Fitting a nanobody to a Glaciimonas Hpt domain

How can a binder cover a helical surface where greasy side chains lie beside charged and polar ones? Burying nonpolar atoms is generally favorable, but polar groups that lose their water need new partners. This is the problem posed by our target, an Hpt domain-containing protein from an unclassified Glaciimonas. All structures and outcomes here are computed predictions, and none comes from an assay.

Target sequence: MNEQRTPDANKDNELARLIISLGKEYAEILPAKFAQMHAALEQLKEALDKGELTGGGLKKNETITTLYFLLHSLSGSAGSFGFIALGKQAGLLEQQMQIYIADNAWSEKTLIDLSTGISTLEAFLPAIIMTKINPDGV

Starting nanobody (VHH): QVQLVESGGGLVQPGGRLRLSCAASGFTSPISFAQWYRQSPGTERELVAAISIDYGYTDYGDSVKGRFTISRDNAKTTVYLEMNSLKPEDTATYYCSASDYRGRYWGRGTQVTVSS

Predicted complex (target, then binder):
């Protein structure tokens, strides 16, 4: 990350190094976040099977809220850490989930579509982890 | 309690092959992701390969791509690293790592030595 030796170049190099370091820390927590998304999906599938997602008796469902906030957080932050494609895809899935929430549209089909969307997000993860935003300090 | 146990390391000649195994036990929730790392004395740990456990997506470090293959068994309790065309530069302690929603866990490592 070292280029020209000017005051602005030195400041830019330090900022880039900080962003890379923060991106590595961000990438390292993603596996746990995806594990949380999978657990939430399993809980939603169980709730659907028990009839707890359909009908007028739905209280503010904490599992739906948790899953939405995981997607919202990913959508809002991934691009800032250099993971622009992940952030865009998370944003599309977040928008889709907003529609499901607003319409109370929970069914086998919508949960399958949501699961497929999360699988699409997870496909980025191995490359993100392996890219080593700053590989082994060479 | 969570345990990751690596096996399959050893001494091999350049161009040789090894298969590492990482047996996972004691997880109270599904693993989401697994990785192989390696470390030589005096260096930082290096990511070698990664796999998404549920969907099987993989990726590799540039120095091993095309030579190493990460995989897991059908029960998703064992992670493998098939190492082909081994070079002296591959000499390291290899560590398995796996993640669930609580965080990341590490094995003790297994030594791989590639020498004439």
């Amino acid at each position: 990350m070292n280029e020209q030796r000017t005051p602005d170049a030195n400041k830019d190099n330090e900022l880039a190094r900080l962003i890379i370091s923060l991106g590595k820390e961000y990438a390292e927590i993603l596996p746990a976040k995806f594990a949380q998304m999978h657990a939430a999906l399993e809980q939603l599938k169980e709730a659907l099977d028990k009839g707890e997602l359909t009908g007028g008796g739905l209280k503010k469902n904490e599992t739906i809220t948790t899953l939405y906030f995981l997607l919202h957080s990913l959508s809002g932050s991934a691009g800032s850490f250099g993971f622009i494609a992940l952030g865009k895809q998370a944003g599309l899935l977040e928008q889709q989930m907003q529609i499901y929430i607003a319409d109370n549209a929970w069914s086998e089909k919508t949960l399958i579509d949501l699961s497929t969307g999360i699988s699409t997000l997870e496909a980025f993860l191995p490359a993100i982890i392996m890219t080593k935003i700053n590989p082994d300090g060479v | 309690q969570v345990q990751l146990v690596e096996s399959g390391g050893g001494l091999v000649q350049p161009g040789g092959r090894l298969r590492l195994s990482c047996a996972a036990s004691g997880f109270t929730s599904p693993i989401s992701f697994a990785q192989w790392y390696r470390q030589s004395p005096g260096t930082e740990r290096e990511l070698v390969a990664a796999i998404s456990i549920d969907y099987g997506y993989t990726d590799y470090g540039d120095s091993v791509k095309g030579r190493f293959t990460i995989s897991r068994d059908n029960a998703k309790t064992t992670v493998y690293l098939e190492m082909n065309s081994l070079k002296p530069e591959d000499t390291a302690t290899y560590y398995c790592s796996a993640s669930d929603y609580r965080g990341r866990y590490w094995g003790r490592g297994t030594q791989v030595t590639v020498s004439s």

Residues are numbered sequentially along each chain, not by an antibody scheme. Every mutation is in the nanobody, and each variant is made from, and compared with, the running best.

1. Q: What does S99H do in CDR3? A: It is predicted to strengthen binding. The serine only grazes the target's P31, whereas the histidine rests against it. The larger ring probably fills space that serine leaves open. S99H is carried forward.

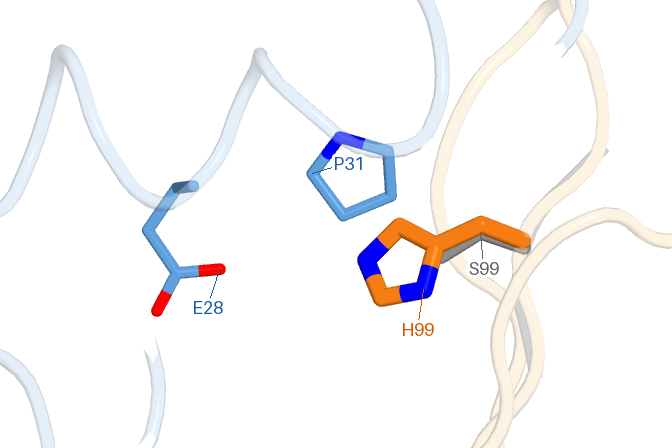
S99H near target E28 and P31, with the old side chain in gray, the new one in orange and target residues in blue. Only one of the repeated predictions is pictured each time, with dashes for its possible hydrogen bonds; the text goes by what most predictions agree on, which may be fewer bonds.

2. Q: How does D59M fare in CDR2? A: It is expected to reduce affinity sharply. The aspartate lies against target P126, A127 and M130, nonpolar neighbors that might seem to suit methionine. Yet the variant cannot be placed reliably on the target, so no new contacts explain the loss. D59 stays.

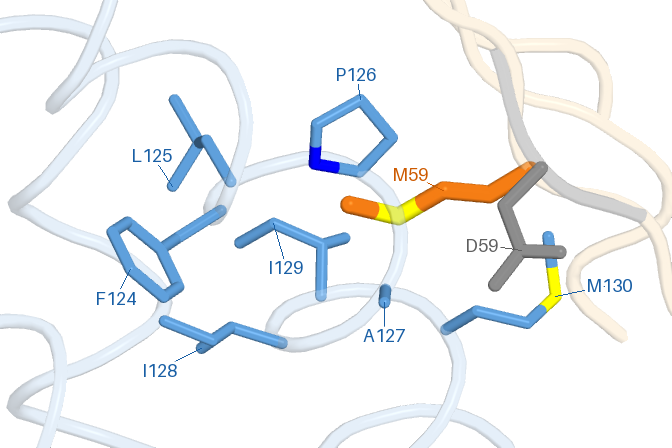
D59M laid onto the earlier design's pose, with target residues including P126, A127 and M130.

3. Q: What follows from F33H in CDR1? A: A large weakening of binding is predicted. F33 sits in a hydrophobic patch formed by target P31, L125, P126 and I129. The variant has no dependable bound model, but a smaller, more polar ring is plausibly a poor match for that patch. F33 is kept.

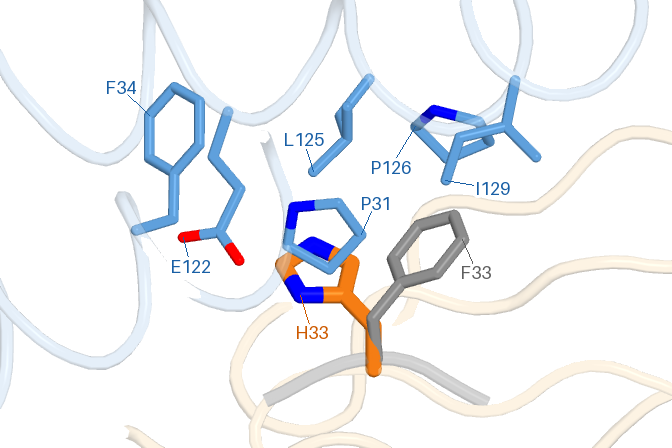
F33H with target residues including P31, L125, P126 and I129.

4. Q: What about an aromatic ring in CDR2, with D59F? A: This is predicted to diminish binding greatly. It is unclear how the variant would dock once the aspartate beside target P126, A127 and M130 is gone. Phenylalanine and methionine both add bulk and remove a charge, and either change could be responsible. The running best stands.

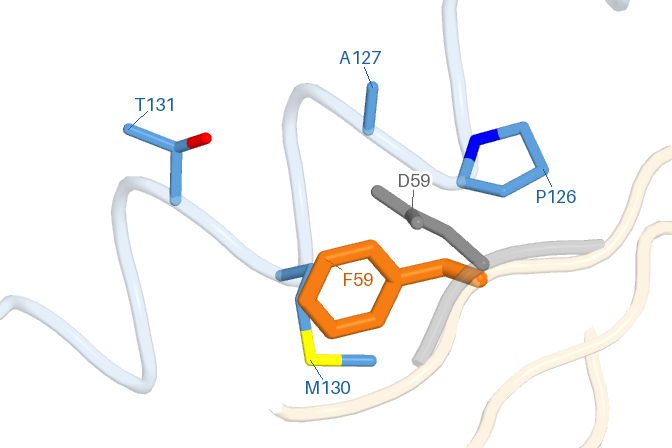
D59F laid onto the earlier design's pose, with target P126, A127, M130 and T131.

5. Q: How does CDR3 respond to R104Y? A: Affinity is expected to drop steeply. In the running best, R104 forms a salt bridge with target E28, which a neutral tyrosine cannot reproduce. Losing that pairing is a likely cause, although the variant's placement is too uncertain to confirm it. R104 stays.

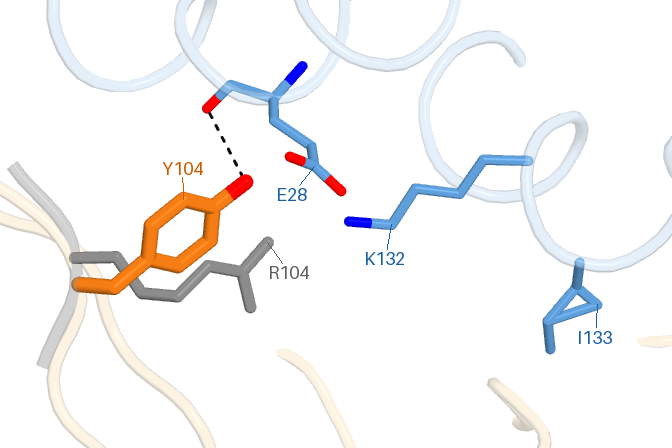
R104Y with target E28, K132 and I133.

6. Q: What happens with F33W? A: It is predicted to weaken binding severely. No trustworthy complex emerges to compare with the fit of F33 against target P31, L125, P126 and I129. Tryptophan is largely hydrophobic too, so its greater size or its ring NH may be the difficulty. The mutation is dropped.

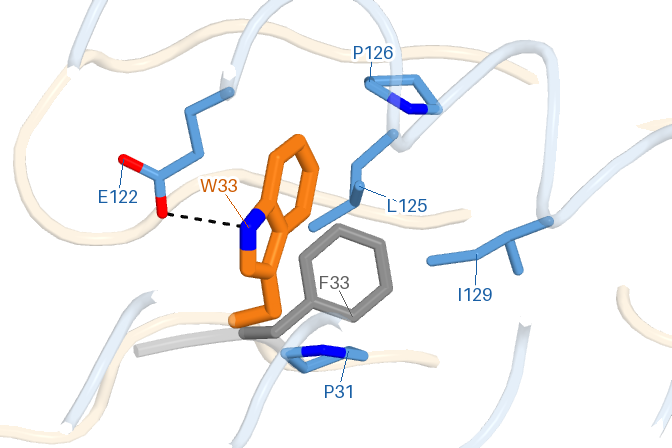
F33W with target P31, E122, L125, P126 and I129.

7. Q: What is the effect of S52I in CDR2? A: The prediction is much weaker binding. S52 touches target E122 and hydrogen-bonds to it. Isoleucine has no hydroxyl, and its branched side chain might crowd the glutamate while leaving it short of a partner. This is an inference, since the variant's binding mode is unresolved. S52 is retained.

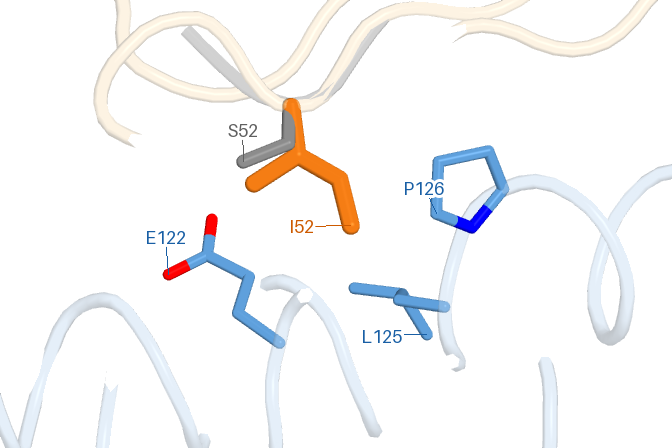
S52I laid onto the earlier design's pose, with target E122, L125 and P126.

8. Q: Where does Y57N, also in CDR2, lead? A: It is expected to reduce affinity substantially. Y57 lies across target E122, A123 and P126 and hydrogen-bonds to S119. The variant gives no credible arrangement to inspect. Asparagine can make hydrogen bonds, but probably lacks the reach and broad face to do both jobs. Y57 stays.

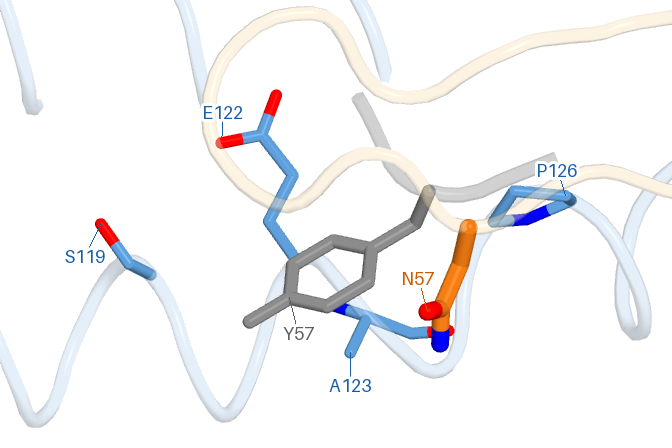
Y57N with target S119, E122, A123 and P126.

9. Q: And Y57G? A: This is predicted to diminish binding heavily, and again the complex is poorly defined. Glycine leaves no side chain to bond with target S119 or cover E122, A123 and P126. Both replacements suggest that the tyrosine matters, though neither separates the role of its ring from that of its hydroxyl. The running best is unchanged.

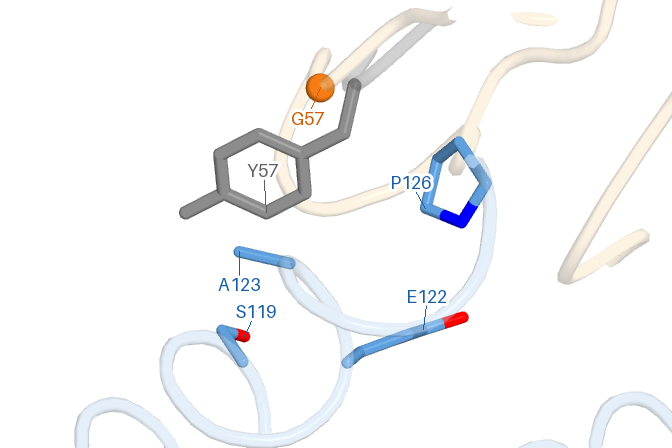
Y57G with target S119, E122, A123 and P126.

10. Q: What does F33Y do? A: Binding is predicted to weaken greatly. The mutation adds only a hydroxyl to the ring that meets target P31, L125, P126 and I129, yet the variant finds no convincing position. As with histidine and tryptophan, a polar group may be unwelcome here. F33 remains.

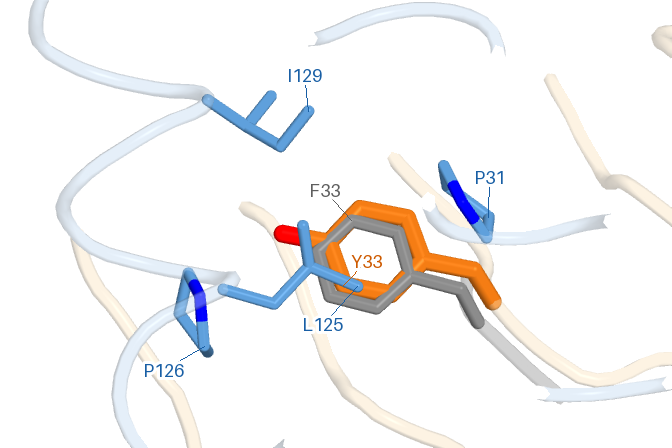
F33Y with target P31, L125, P126 and I129.

11. Q: What comes of reversing a CDR2 charge with D54R? A: It is predicted to boost binding greatly. The aspartate touches and hydrogen-bonds to target H38, but sits close to the like charge of target E122. Arginine keeps both interactions with H38, removes that pairing of negative charges and adds a salt bridge with target E42. Relieved repulsion and new attraction probably both contribute. D54R joins S99H in the running best.

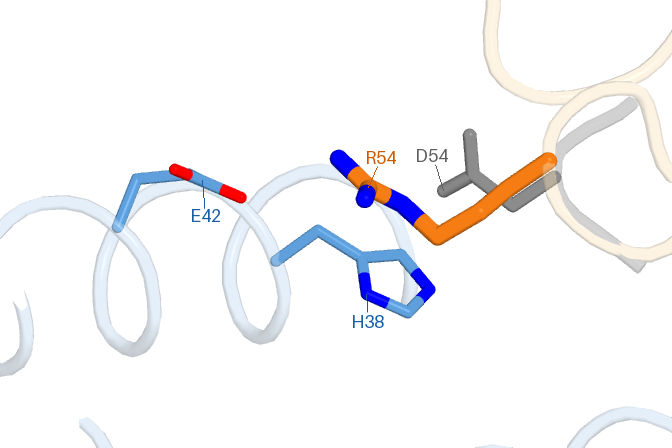
D54R with target H38 and E42.

12. Q: How does Y101V fare in CDR3? A: It is expected to enhance affinity. Tyrosine and valine both lie against target A35 and Q36, and both have a backbone hydrogen bond to Q36. The contacts therefore do not explain the gain, though they suggest that a compact side chain suffices here. Y101V is carried forward.

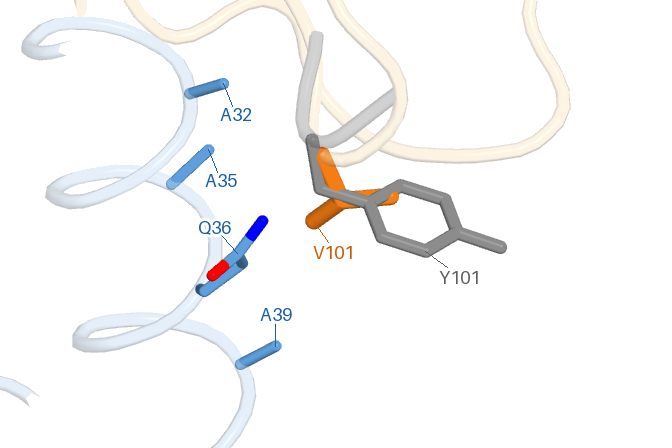
Y101V with target A32, A35, Q36 and A39.

13. Q: What does D59M do with D54R and Y101V in place? A: A large loss of affinity is predicted, as before. D59 still meets target P126, A127 and M130, while the methionine variant again lacks a reliable bound structure. Nonpolar neighbors alone seem to be a poor guide to what this position needs. D59 is kept.

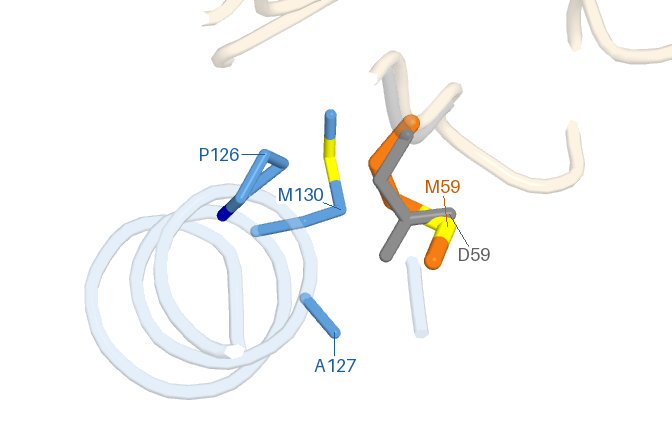
D59M with target P126, A127 and M130.

14. Q: How does F33Y behave in this newer background? A: It is predicted to weaken binding markedly. This time the complex can be examined: Y33 touches the same target residues as F33 (P31, L125, P126 and I129), and nanobody Y37 gains contact with target I133. These contacts do not account for the loss. One possibility is the cost of taking the hydroxyl out of water without giving it a partner. F33 stays.

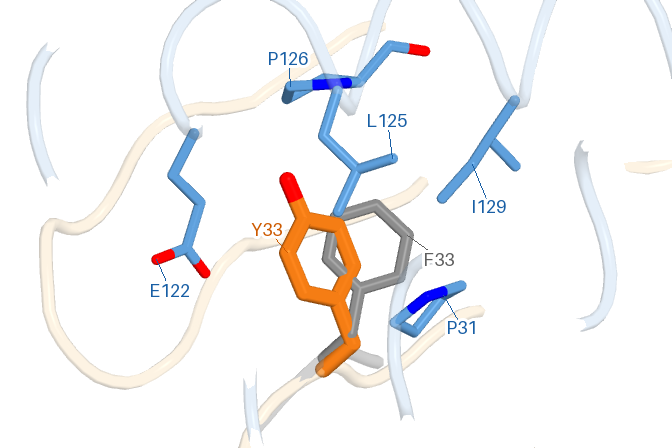
F33Y with target P31, E122, L125, P126 and I129.

15. Q: And F33W in the same background? A: Affinity is expected to fall sharply. W33 keeps the phenylalanine's contacts and also touches and hydrogen-bonds to target E122. However, nanobody S52 loses its own hydrogen bond to E122, and framework L47 loses both its contact with target I133 and its backbone hydrogen bond to N134. Nanobody K65 also comes near the like charge of target K132. The larger ring seems to shift the interface, costing more than it gains locally. The mutation is not kept.

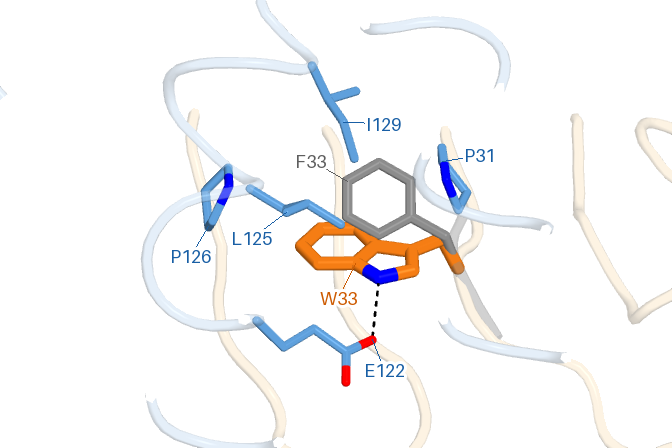
F33W with target P31, E122, L125, P126 and I129.

The best design overall is S99H+D54R+Y101V. It is predicted to bind much more strongly than the starting nanobody, and its modelled interface is moderately confident.

Final sequence: QVQLVESGGGLVQPGGRLRLSCAASGFTSPISFAQWYRQSPGTERELVAAISIRYGYTDYGDSVKGRFTISRDNAKTTVYLEMNSLKPEDTATYYCSAHDVRGRYWGRGTQVTVSS

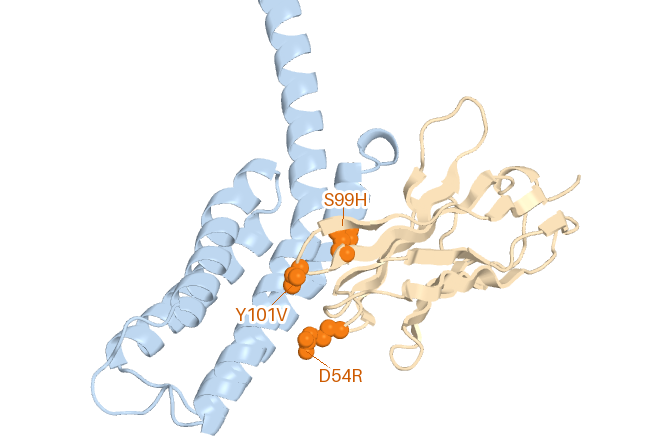
The whole final complex, with the target in pale blue, the nanobody in pale orange and the side chains that differ from the start as orange spheres.

What does this target want from a binder? At the hydrophobic patch of target P31, L125, P126 and I129, the predictions favor phenylalanine at nanobody position 33 over larger or more polar rings. In CDR2, they favor a small hydrogen-bonding serine at 52 for target E122, a tyrosine at 57 that reaches target S119, and a positive arginine at 54 beside target H38 and E42. Aspartate at 59 is preferred to methionine or phenylalanine, for reasons that remain unclear. In CDR3, they favor histidine at 99 against target P31, a compact valine at 101 against target A35 and Q36, and keeping arginine at 104, which paired with target E28 when its replacement was tried.

Nanobody S32, L47 and Y55 also carry the modelled interface, but no variant tests them. The predictions argue against a negative charge at 54, bulky hydrophobic side chains at 52 or 59, and shrinking the side chain at 57. They also warn against judging a mutation by its own new contacts without checking what the rest of the interface loses.